Reshaping a nanobody against a bacterial 8-oxo-dGTP diphosphatase

The binder covers a varied surface of the target, a bacterial 8-oxo-dGTP diphosphatase: a stretch of loop, strands bearing aliphatic and aromatic side chains, and a cluster of glutamates. The complexes described here are models, and every binding outcome is a prediction drawn from them, with nothing measured.

The target sequence: MKPTLNVVAGIIWRNEHYLAVERPEGANMAGWWEFPGGKIEESETAEQALVRELQEELGITPQKFSFWQEVSHIYDDFTVQLHFYHVREFSGEVQALEQQKMEWIDPNHTVSLPFLPADIPIVEALHL

The starting nanobody: QVQLQESGGGLVQAGGSLRLSCAASGTSDIIEYMGWYRQAPGKERELVAGIHNYGSTVYADSVKGRFTISRDNAKNTVYLQMNSLKPEDTAVYYCAVAKSIAPRGIPVTDYWGQGTQVTVSS

In silico complex, binder last:
Amino acid sequence: MKPTLNVVAGIIWRNEHYLAVERPEGANMAGWWEFPGGKIEESETAEQALVRELQEELGITPQKFSFWQEVSHIYDDFTVQLHFYHVREFSGEVQALEQQKMEWIDPNHTVSLPFLPADIPIVEALHL
Amino acid sequence: QVQLQESGGGLVQAGGSLRLSCAASGTSDIIEYMGWYRQAPGKERELVAGIHNYGSTVYADSVKGRFTISRDNAKNTVYLQMNSLKPEDTAVYYCAVAKSIAPRGIPVTDYWGQGTQVTVSS
Repeated sequence: MKPTLNVVAGIIWRNEHYLAVERPEGANMAGWWEFPGGKIEESETAEQALVRELQEELGITPQKFSFWQEVSHIYDDFTVQLHFYHVREFSGEVQALEQQKMEWIDPNHTVSLPFLPADIPIVEALHL
Repeated sequence: QVQLQESGGGLVQAGGSLRLSCAASGTSDIIEYMGWYRQAPGKERELVAGIHNYGSTVYADSVKGRFTISRDNAKNTVYLQMNSLKPEDTAVYYCAVAKSIAPRGIPVTDYWGQGTQVTVSS
């Protein structure tokens, strides 16, 4: 049985737009887009991981956020469980602390960015 | 192990065209991502174009309208048609593939070709 890795992802809202980030130049699969987040460590809850990852990547602290849904995706060596949270309020100013490109996406428009396959159902579910 | 065979590079005058190909072998698994990157001397490697197995594509702004990526899933081969070439397109072009694209922080093996030189003279 393949090991399961737990990942948290934030759907970060501002002015009825949500934030997407691009995998940076030099990174594995550079140029593809995803939701901010990262791996849930053994010693933390999904919510703790969400706060930590968003502080590290974007310099923000989520203040009003809630679990939305879980999505699984199977890879060669492991299965990934993605835990998606809506982040409706946060403190701090969004910064590209990893020098990543960022876009605020209007859910009323067709998304043309090449999202990771695991994120596509989420992008589609967010489309108005 | 996935092995990549690139072809199609060379010397061309500005305004000309080249077609790059890259065939992947050594796996019966579906290859979700295939793409082309380039690196000019003294610069970082940059994405040129990428294509997913269900057909969605991405292009660097500097090549939109001039380059077209396509793939033949039966042959596990990705192509880059490069038209209206400029001296600024001079670089080593690398084919890259991944069986899967994973969220950040999750290690995924990707495979790279040896690179093929494209030189565009003025």

Residues are numbered sequentially along each chain, without an antibody numbering scheme. Each step makes one or more swaps in the current lead, the best design so far, and is compared with it.

1. What happens when the binder takes His52Leu in CDR2 and Ala102Val in CDR3? His52 rests on the target's Pro117, while Ala102 touches Tyr75 and hydrogen-bonds through its backbone to Arg23. The pair scores above the starting design and becomes the current lead. Leu52 keeps Pro117 and adds Met29 and Trp32, and Val102 adds Phe78, although the binder's Lys99 loses its salt bridge to Asp76. Fuller nonpolar packing probably explains the gain, but the two swaps cannot be credited separately.

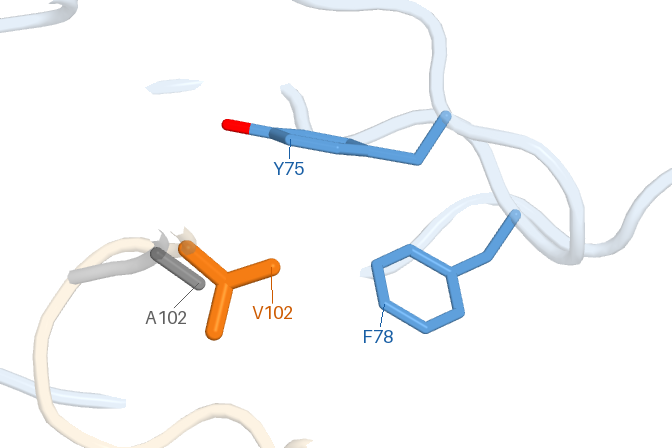
Ala102Val beside the target's Tyr75 and Phe78, with the old side chain gray, the new one orange and target residues blue. Throughout, dashed lines are the polar contacts of just the one model drawn; the description keeps to bonds found in a majority of the models.

2. How do Ser56Tyr in CDR2 and Ile101Pro in CDR3 fare together? Ser56 hydrogen-bonds to the target's Trp32, and Ile101 lies against Met29 and Pro117, with a backbone hydrogen bond to Tyr75. This design scores above the current lead, and both swaps are carried forward. Tyr56 packs against Trp32 and Ile120, and the binder's Tyr33 now hydrogen-bonds to Trp32. Pro101 keeps Met29 and the backbone bond. The new ring may cover more hydrophobic surface, while proline may stiffen the loop.

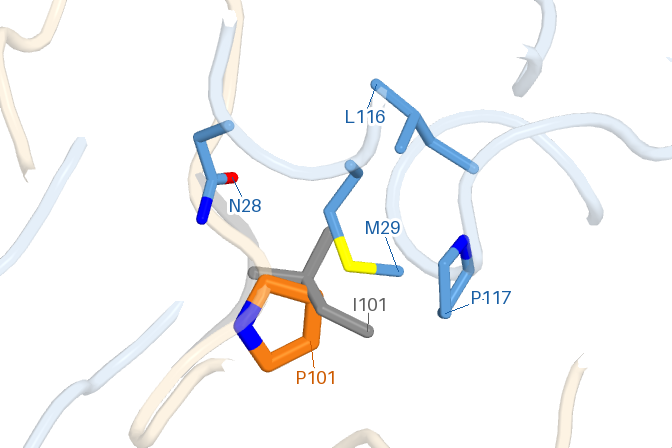
Ile101Pro with the target's Asn28, Met29, Leu116 and Pro117.

3. What does Tyr56Lys do, given that the binder's tyrosine lies on the target's Trp32 and Ile120? The variant scores below the current lead and is dropped. Lys56 finds no lasting contact. A flexible, charged chain seems a poor substitute for a flat ring on this nonpolar patch.

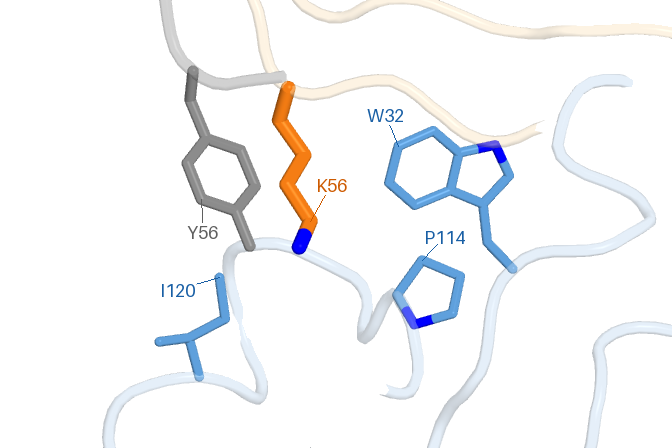
Tyr56Lys near the target's Trp32, Pro114 and Ile120.

4. What follows from Asp110Phe in CDR3? The binder's aspartate sits against the target's Asn28, hydrogen-bonding to it and to the backbone of Met29. The result scores far below the current lead. The model yields no reliable placement of the binder, so there are no new contacts to read. Phenylalanine cannot make those side-chain hydrogen bonds, and its bulk may also crowd the target's loop.

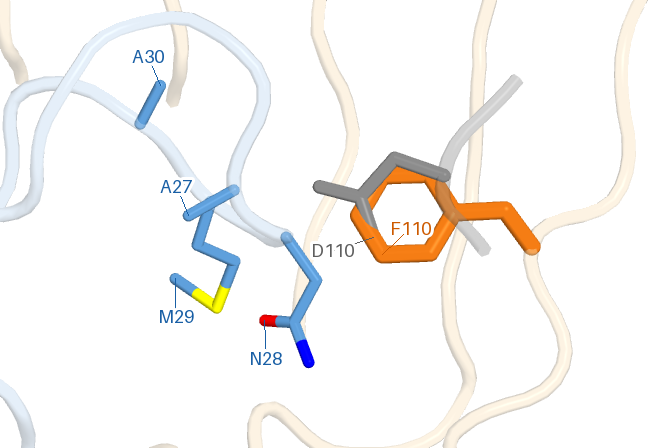
Asp110Phe beside the target's Ala27, Asn28, Met29 and Ala30.

5. How does the binder respond to Val108Ile with Asp110Asn? Both of these CDR3 residues touch the target's Asn28, and Asp110 also hydrogen-bonds to it and to the Met29 backbone. Together the swaps score far below the current lead. Ile108 lies on Phe78 instead of Asn28, while Asn110 keeps the aspartate's contacts and adds a bond to the Ala27 backbone. These contacts do not explain so large a fall, and neither swap is isolated.

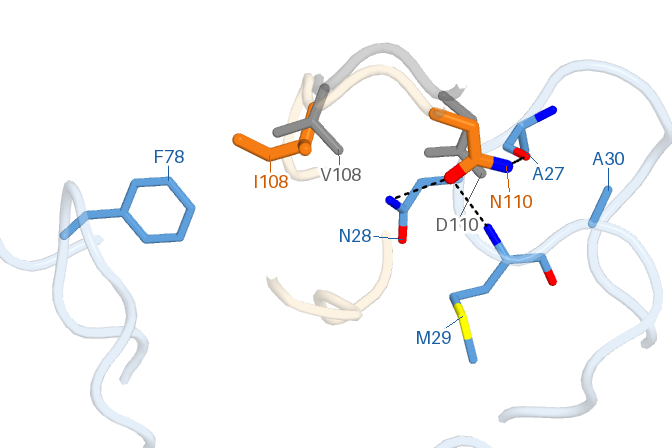
Val108Ile and Asp110Asn with the target's Ala27 to Ala30 and Phe78.

6. Where does Ile106Lys leave the design? In CDR3, Ile106 nestles among the target's Leu5, Val7, Phe78 and Val80. With lysine there, it scores far below the current lead. That packing disappears, the new positive charge sits near the target's Lys39, and the binder's Val102 comes away from Tyr75 and Phe78. Lost hydrophobic burial and charge repulsion probably combine to unsettle the loop.

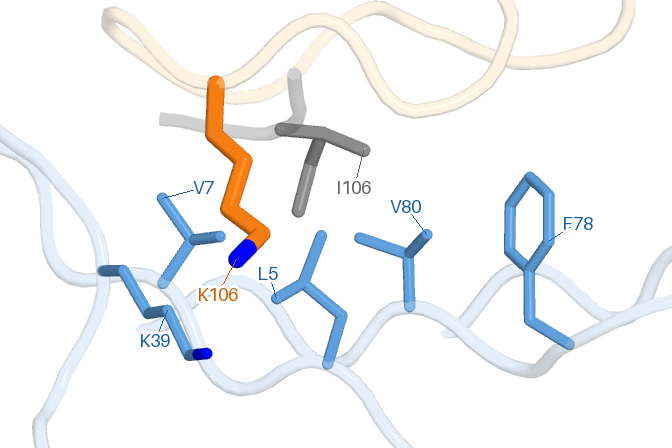
Ile106Lys among the target's Leu5, Val7, Lys39, Phe78 and Val80.

7. What comes of combining Tyr56Arg with Asp110Phe? The binder's Tyr56 covers the target's Trp32 and Ile120, and Asp110 bonds to Asn28 and the Met29 backbone. The combination scores far below the current lead. Arg56 touches Trp32 and Pro114, and Phe110 lies on Asn28 and Met29 without hydrogen bonds. The binder's Tyr33 also loses its bond to Trp32, and Tyr37 its hold on Ala30. Phe110 alone causes a large drop in step 4, so the arginine's share is unknown.

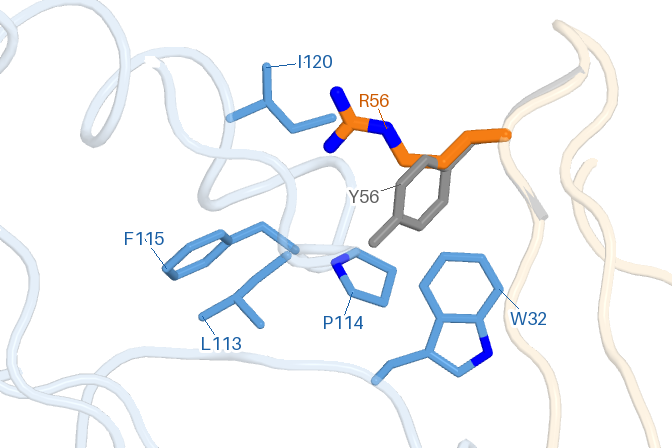
Tyr56Arg near the target's Trp32, Pro114 and Ile120, with the old binder laid onto the new pose.

8. What is the effect of Pro103Val and Arg104Asn in CDR3? Pro103 packs against the target's Tyr75, Val80 and Leu82, its backbone bonded to Arg23. Arg104 lies along Glu34 and Gly37 and forms a salt bridge with Glu34. This variant scores far below the current lead, and its position on the target is uncertain. Losing proline's shape, arginine's charge or both could be responsible.

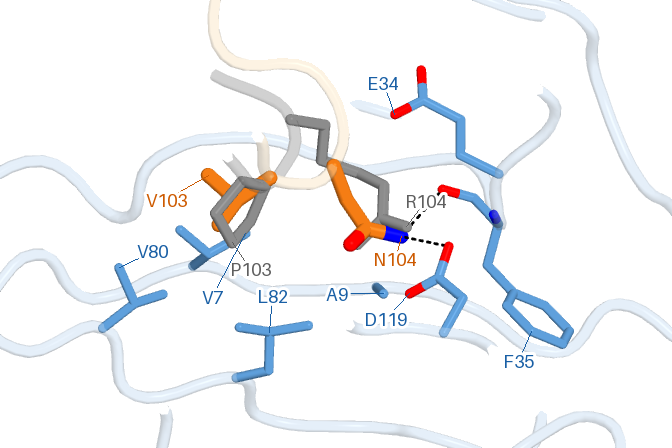
Pro103Val and Arg104Asn with target residues including Glu34, Val80 and Leu82.

9. How does Tyr33Asp in CDR1 turn out? The binder's tyrosine rests against the target's Met29 and Trp32 and hydrogen-bonds to the latter. The swap scores far below the current lead, leaving no dependable model of the complex. A short carboxylate probably cannot replace the ring's packing, and it would be costly to bury beside these nonpolar side chains.

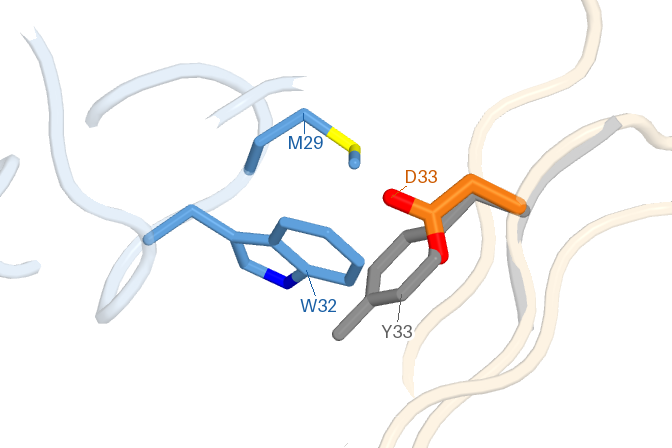
Tyr33Asp near the target's Met29 and Trp32, with the variant laid onto the earlier design's pose.

10. What does Asp110Leu bring in place of the aspartate's hydrogen bonds to the target's Asn28 and Met29 backbone? It scores far below the current lead, and the binder has no well-defined pose. Leucine is smaller than phenylalanine and branches much as aspartate does, so missing polar atoms now look a likelier explanation than bulk alone.

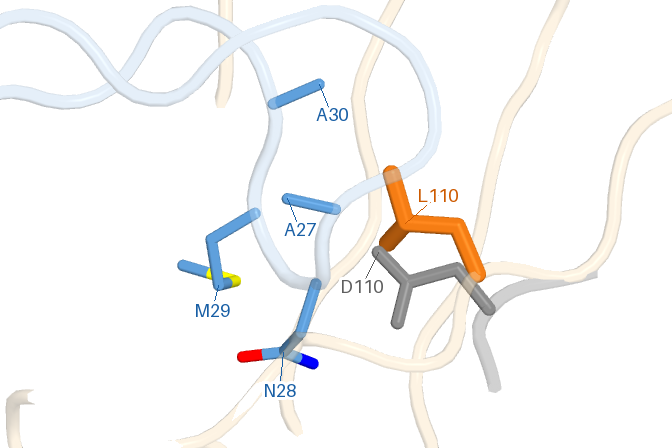
Asp110Leu beside the target's Ala27 to Ala30, with the variant laid onto the earlier design's pose.

11. What about Tyr33Met together with Asp110Ser? The binder's Tyr33 packs against the target's Met29 and Trp32 and bonds to Trp32, while Asp110 bonds to Asn28 and the Met29 backbone. The design scores below the current lead. Met33 retains the packing without the hydrogen bond, and Ser110 bonds only to Asn28. Elsewhere, the binder's Arg45 lets go of Glu25, and Tyr56 of Trp32. Each replacement preserves part of the original chemistry, which may be why the loss is milder than with Asp33 or Leu110.

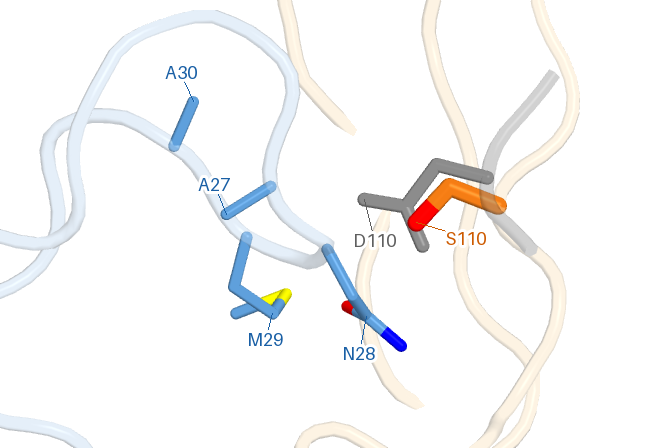
Asp110Ser with the target's Ala27, Asn28, Met29 and Ala30.

12. How does Pro101Ile with Asp110Asn compare? The binder's Pro101 touches the target's Met29 and bonds through its backbone to Tyr75, and Asp110 holds Asn28 and the Met29 backbone. The pair scores about level with the current lead, which stays in place. Ile101 makes the same contacts as proline, while Asn110 touches Asn28 and bonds to the Ala27 backbone. Unless the swaps offset each other, position 110 can do without a charge. That casts suspicion on Ile108 for the fall in step 5 and points to Tyr56 for the gain in step 2, without proving either.

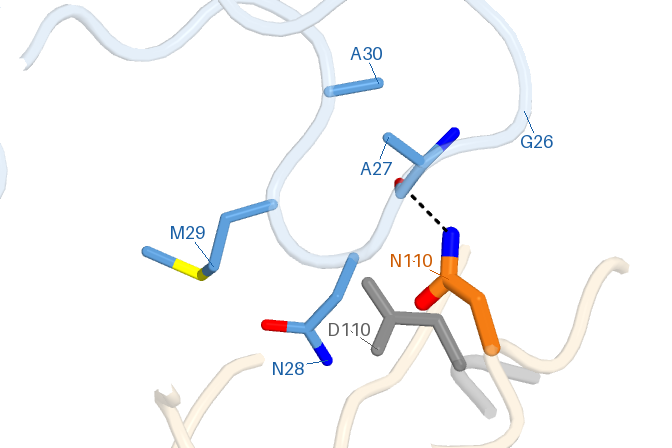
Asp110Asn beside the target's Gly26 to Ala30.

13. What does Asp29Phe in CDR1 change? The binder's Asp29 has no persistent contact in the current lead, though it lies near the target's Asp76 in the starting model. The variant scores above the current lead and replaces it. Phe29 makes no stable contact either, but the binder's Lys99 now packs against Asp76 and forms a salt bridge with Asp77. The benefit appears indirect: removing a negative charge near an acidic loop may ease repulsion or let the lysine settle.

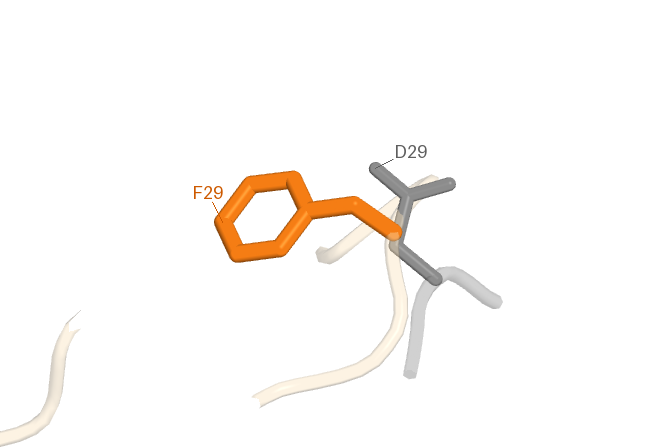
Asp29Phe, with no target residue close enough to be drawn.

14. What results from Tyr54Trp in CDR2 plus Arg104Ser in CDR3? Tyr54 only grazes the target's Pro117, whereas Arg104 lies along Glu34 and Gly37 and forms salt bridges with Glu34, Glu57 and Glu98. This design scores below the current lead. Trp54 still just brushes Pro117, and Ser104 offers only a backbone hydrogen bond to Glu34. The lost charge pairing is the likelier cause, although the swaps are not tested apart.

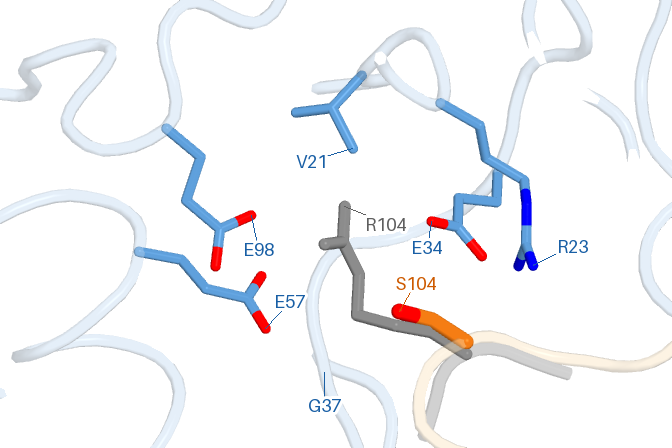
Arg104Ser with target residues including Glu34, Gly37, Glu57 and Glu98.

15. How does the design take Lys99Thr in CDR3, where lysine touches the target's Asp76 and pairs with Asp77? It scores far below the current lead. Thr99 has no consistent partner, and the binder's Glu32 now sits near Asp76, like charge against like. Lysine probably both grips this acidic loop and offsets the binder's own negative charge nearby.

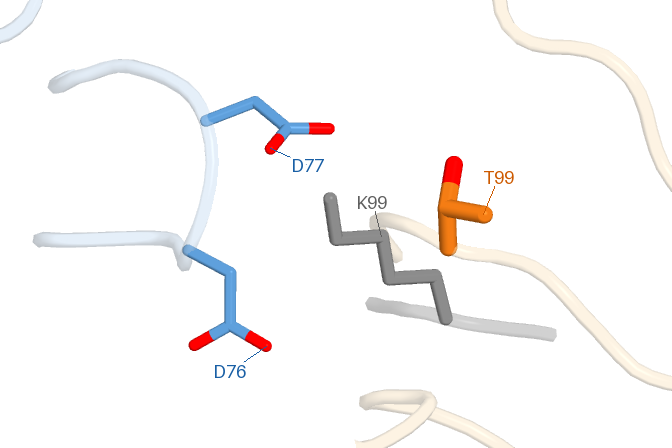
Lys99Thr beside the target's Asp76 and Asp77.

16. What happens with Gly50Gln in CDR2, where the glycine makes only faint contact with the target's Trp32? The swap scores far below the current lead, and no trustworthy pose emerges. Having no side chain may be glycine's contribution, leaving room for the tryptophan that glutamine would crowd. A disturbance of the binder's own structure is also possible.

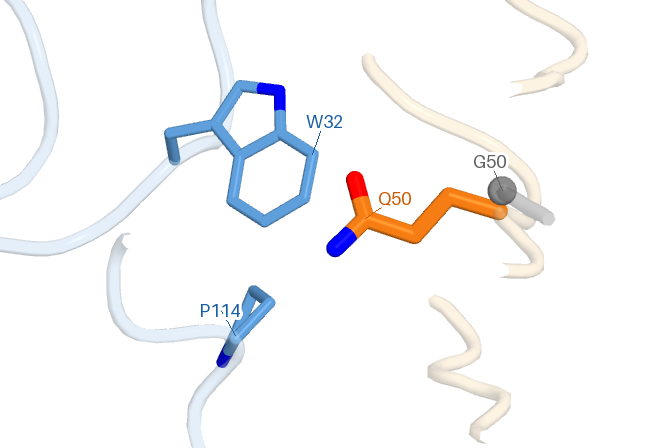
Gly50Gln near the target's Trp32 and Pro114.

17. How does Val102Asn in CDR3 fare? The valine packs against the target's Tyr75 and Phe78, with backbone hydrogen bonds to Arg23 and Asn28. Asparagine here scores far below the current lead. It keeps Arg23 and Phe78 but loses Tyr75 and Asn28, and the binder's Ile106 slips off Val80. A polar amide seems ill suited to this aromatic surface, which accommodates both alanine and valine.

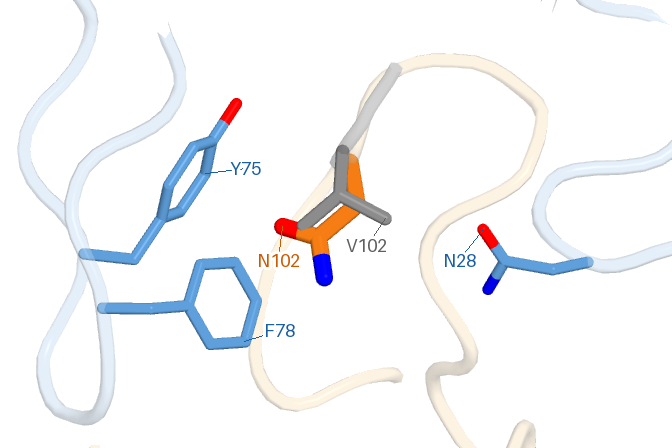
Val102Asn with the target's Asn28, Tyr75 and Phe78.

The best design overall is the one from step 13, carrying Asp29Phe, His52Leu, Ser56Tyr, Ile101Pro and Ala102Val. It scores far above the start, and its interface is predicted with confidence.

Its sequence: QVQLQESGGGLVQAGGSLRLSCAASGTSFIIEYMGWYRQAPGKERELVAGILNYGYTVYADSVKGRFTISRDNAKNTVYLQMNSLKPEDTAVYYCAVAKSPVPRGIPVTDYWGQGTQVTVSS

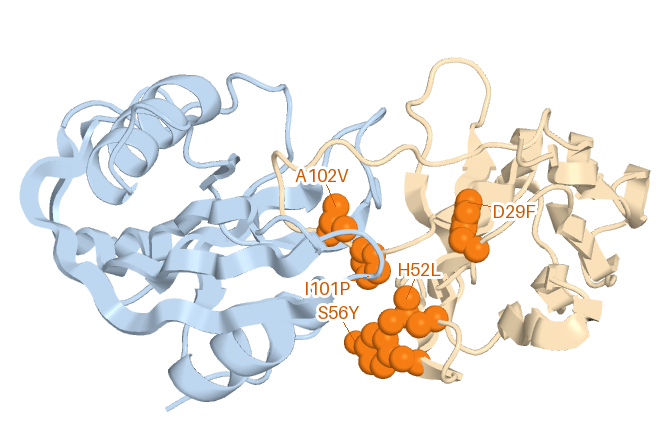
The whole final complex, with the target pale blue, the binder pale orange and side chains that differ from the start as orange spheres.

The predictions favor a binder that covers two nonpolar regions of this target. Around the target's Met29, Trp32, Pro117 and Ile120, they favor tyrosines at binder positions 33 and 56, with glycine leaving space at 50. Leucine at 52 fits here too, though it is tested only in a pair. Along the target's Leu5, Val7, Tyr75, Phe78 and Val80, they favor compact hydrophobic CDR3 residues: Val102, Ile106 and probably Pro103. Position 101 appears to accept proline or isoleucine.

At the polar sites, the models prefer Lys99 facing the target's Asp76 and Asp77 and, on evidence from paired swaps, Arg104 among Glu34, Glu57 and Glu98. Binder position 110 needs a short hydrogen-bonding side chain for the Asn28 loop, with aspartate best supported and asparagine tolerated in one combination. Position 29 does better with phenylalanine than aspartate, despite making no direct contact.

Predicted binding suffers from charged residues at binder positions 33, 56 or 106, a polar amide at 102, a long side chain at 50, a hydrophobic one at 110, or loss of the lysine at 99.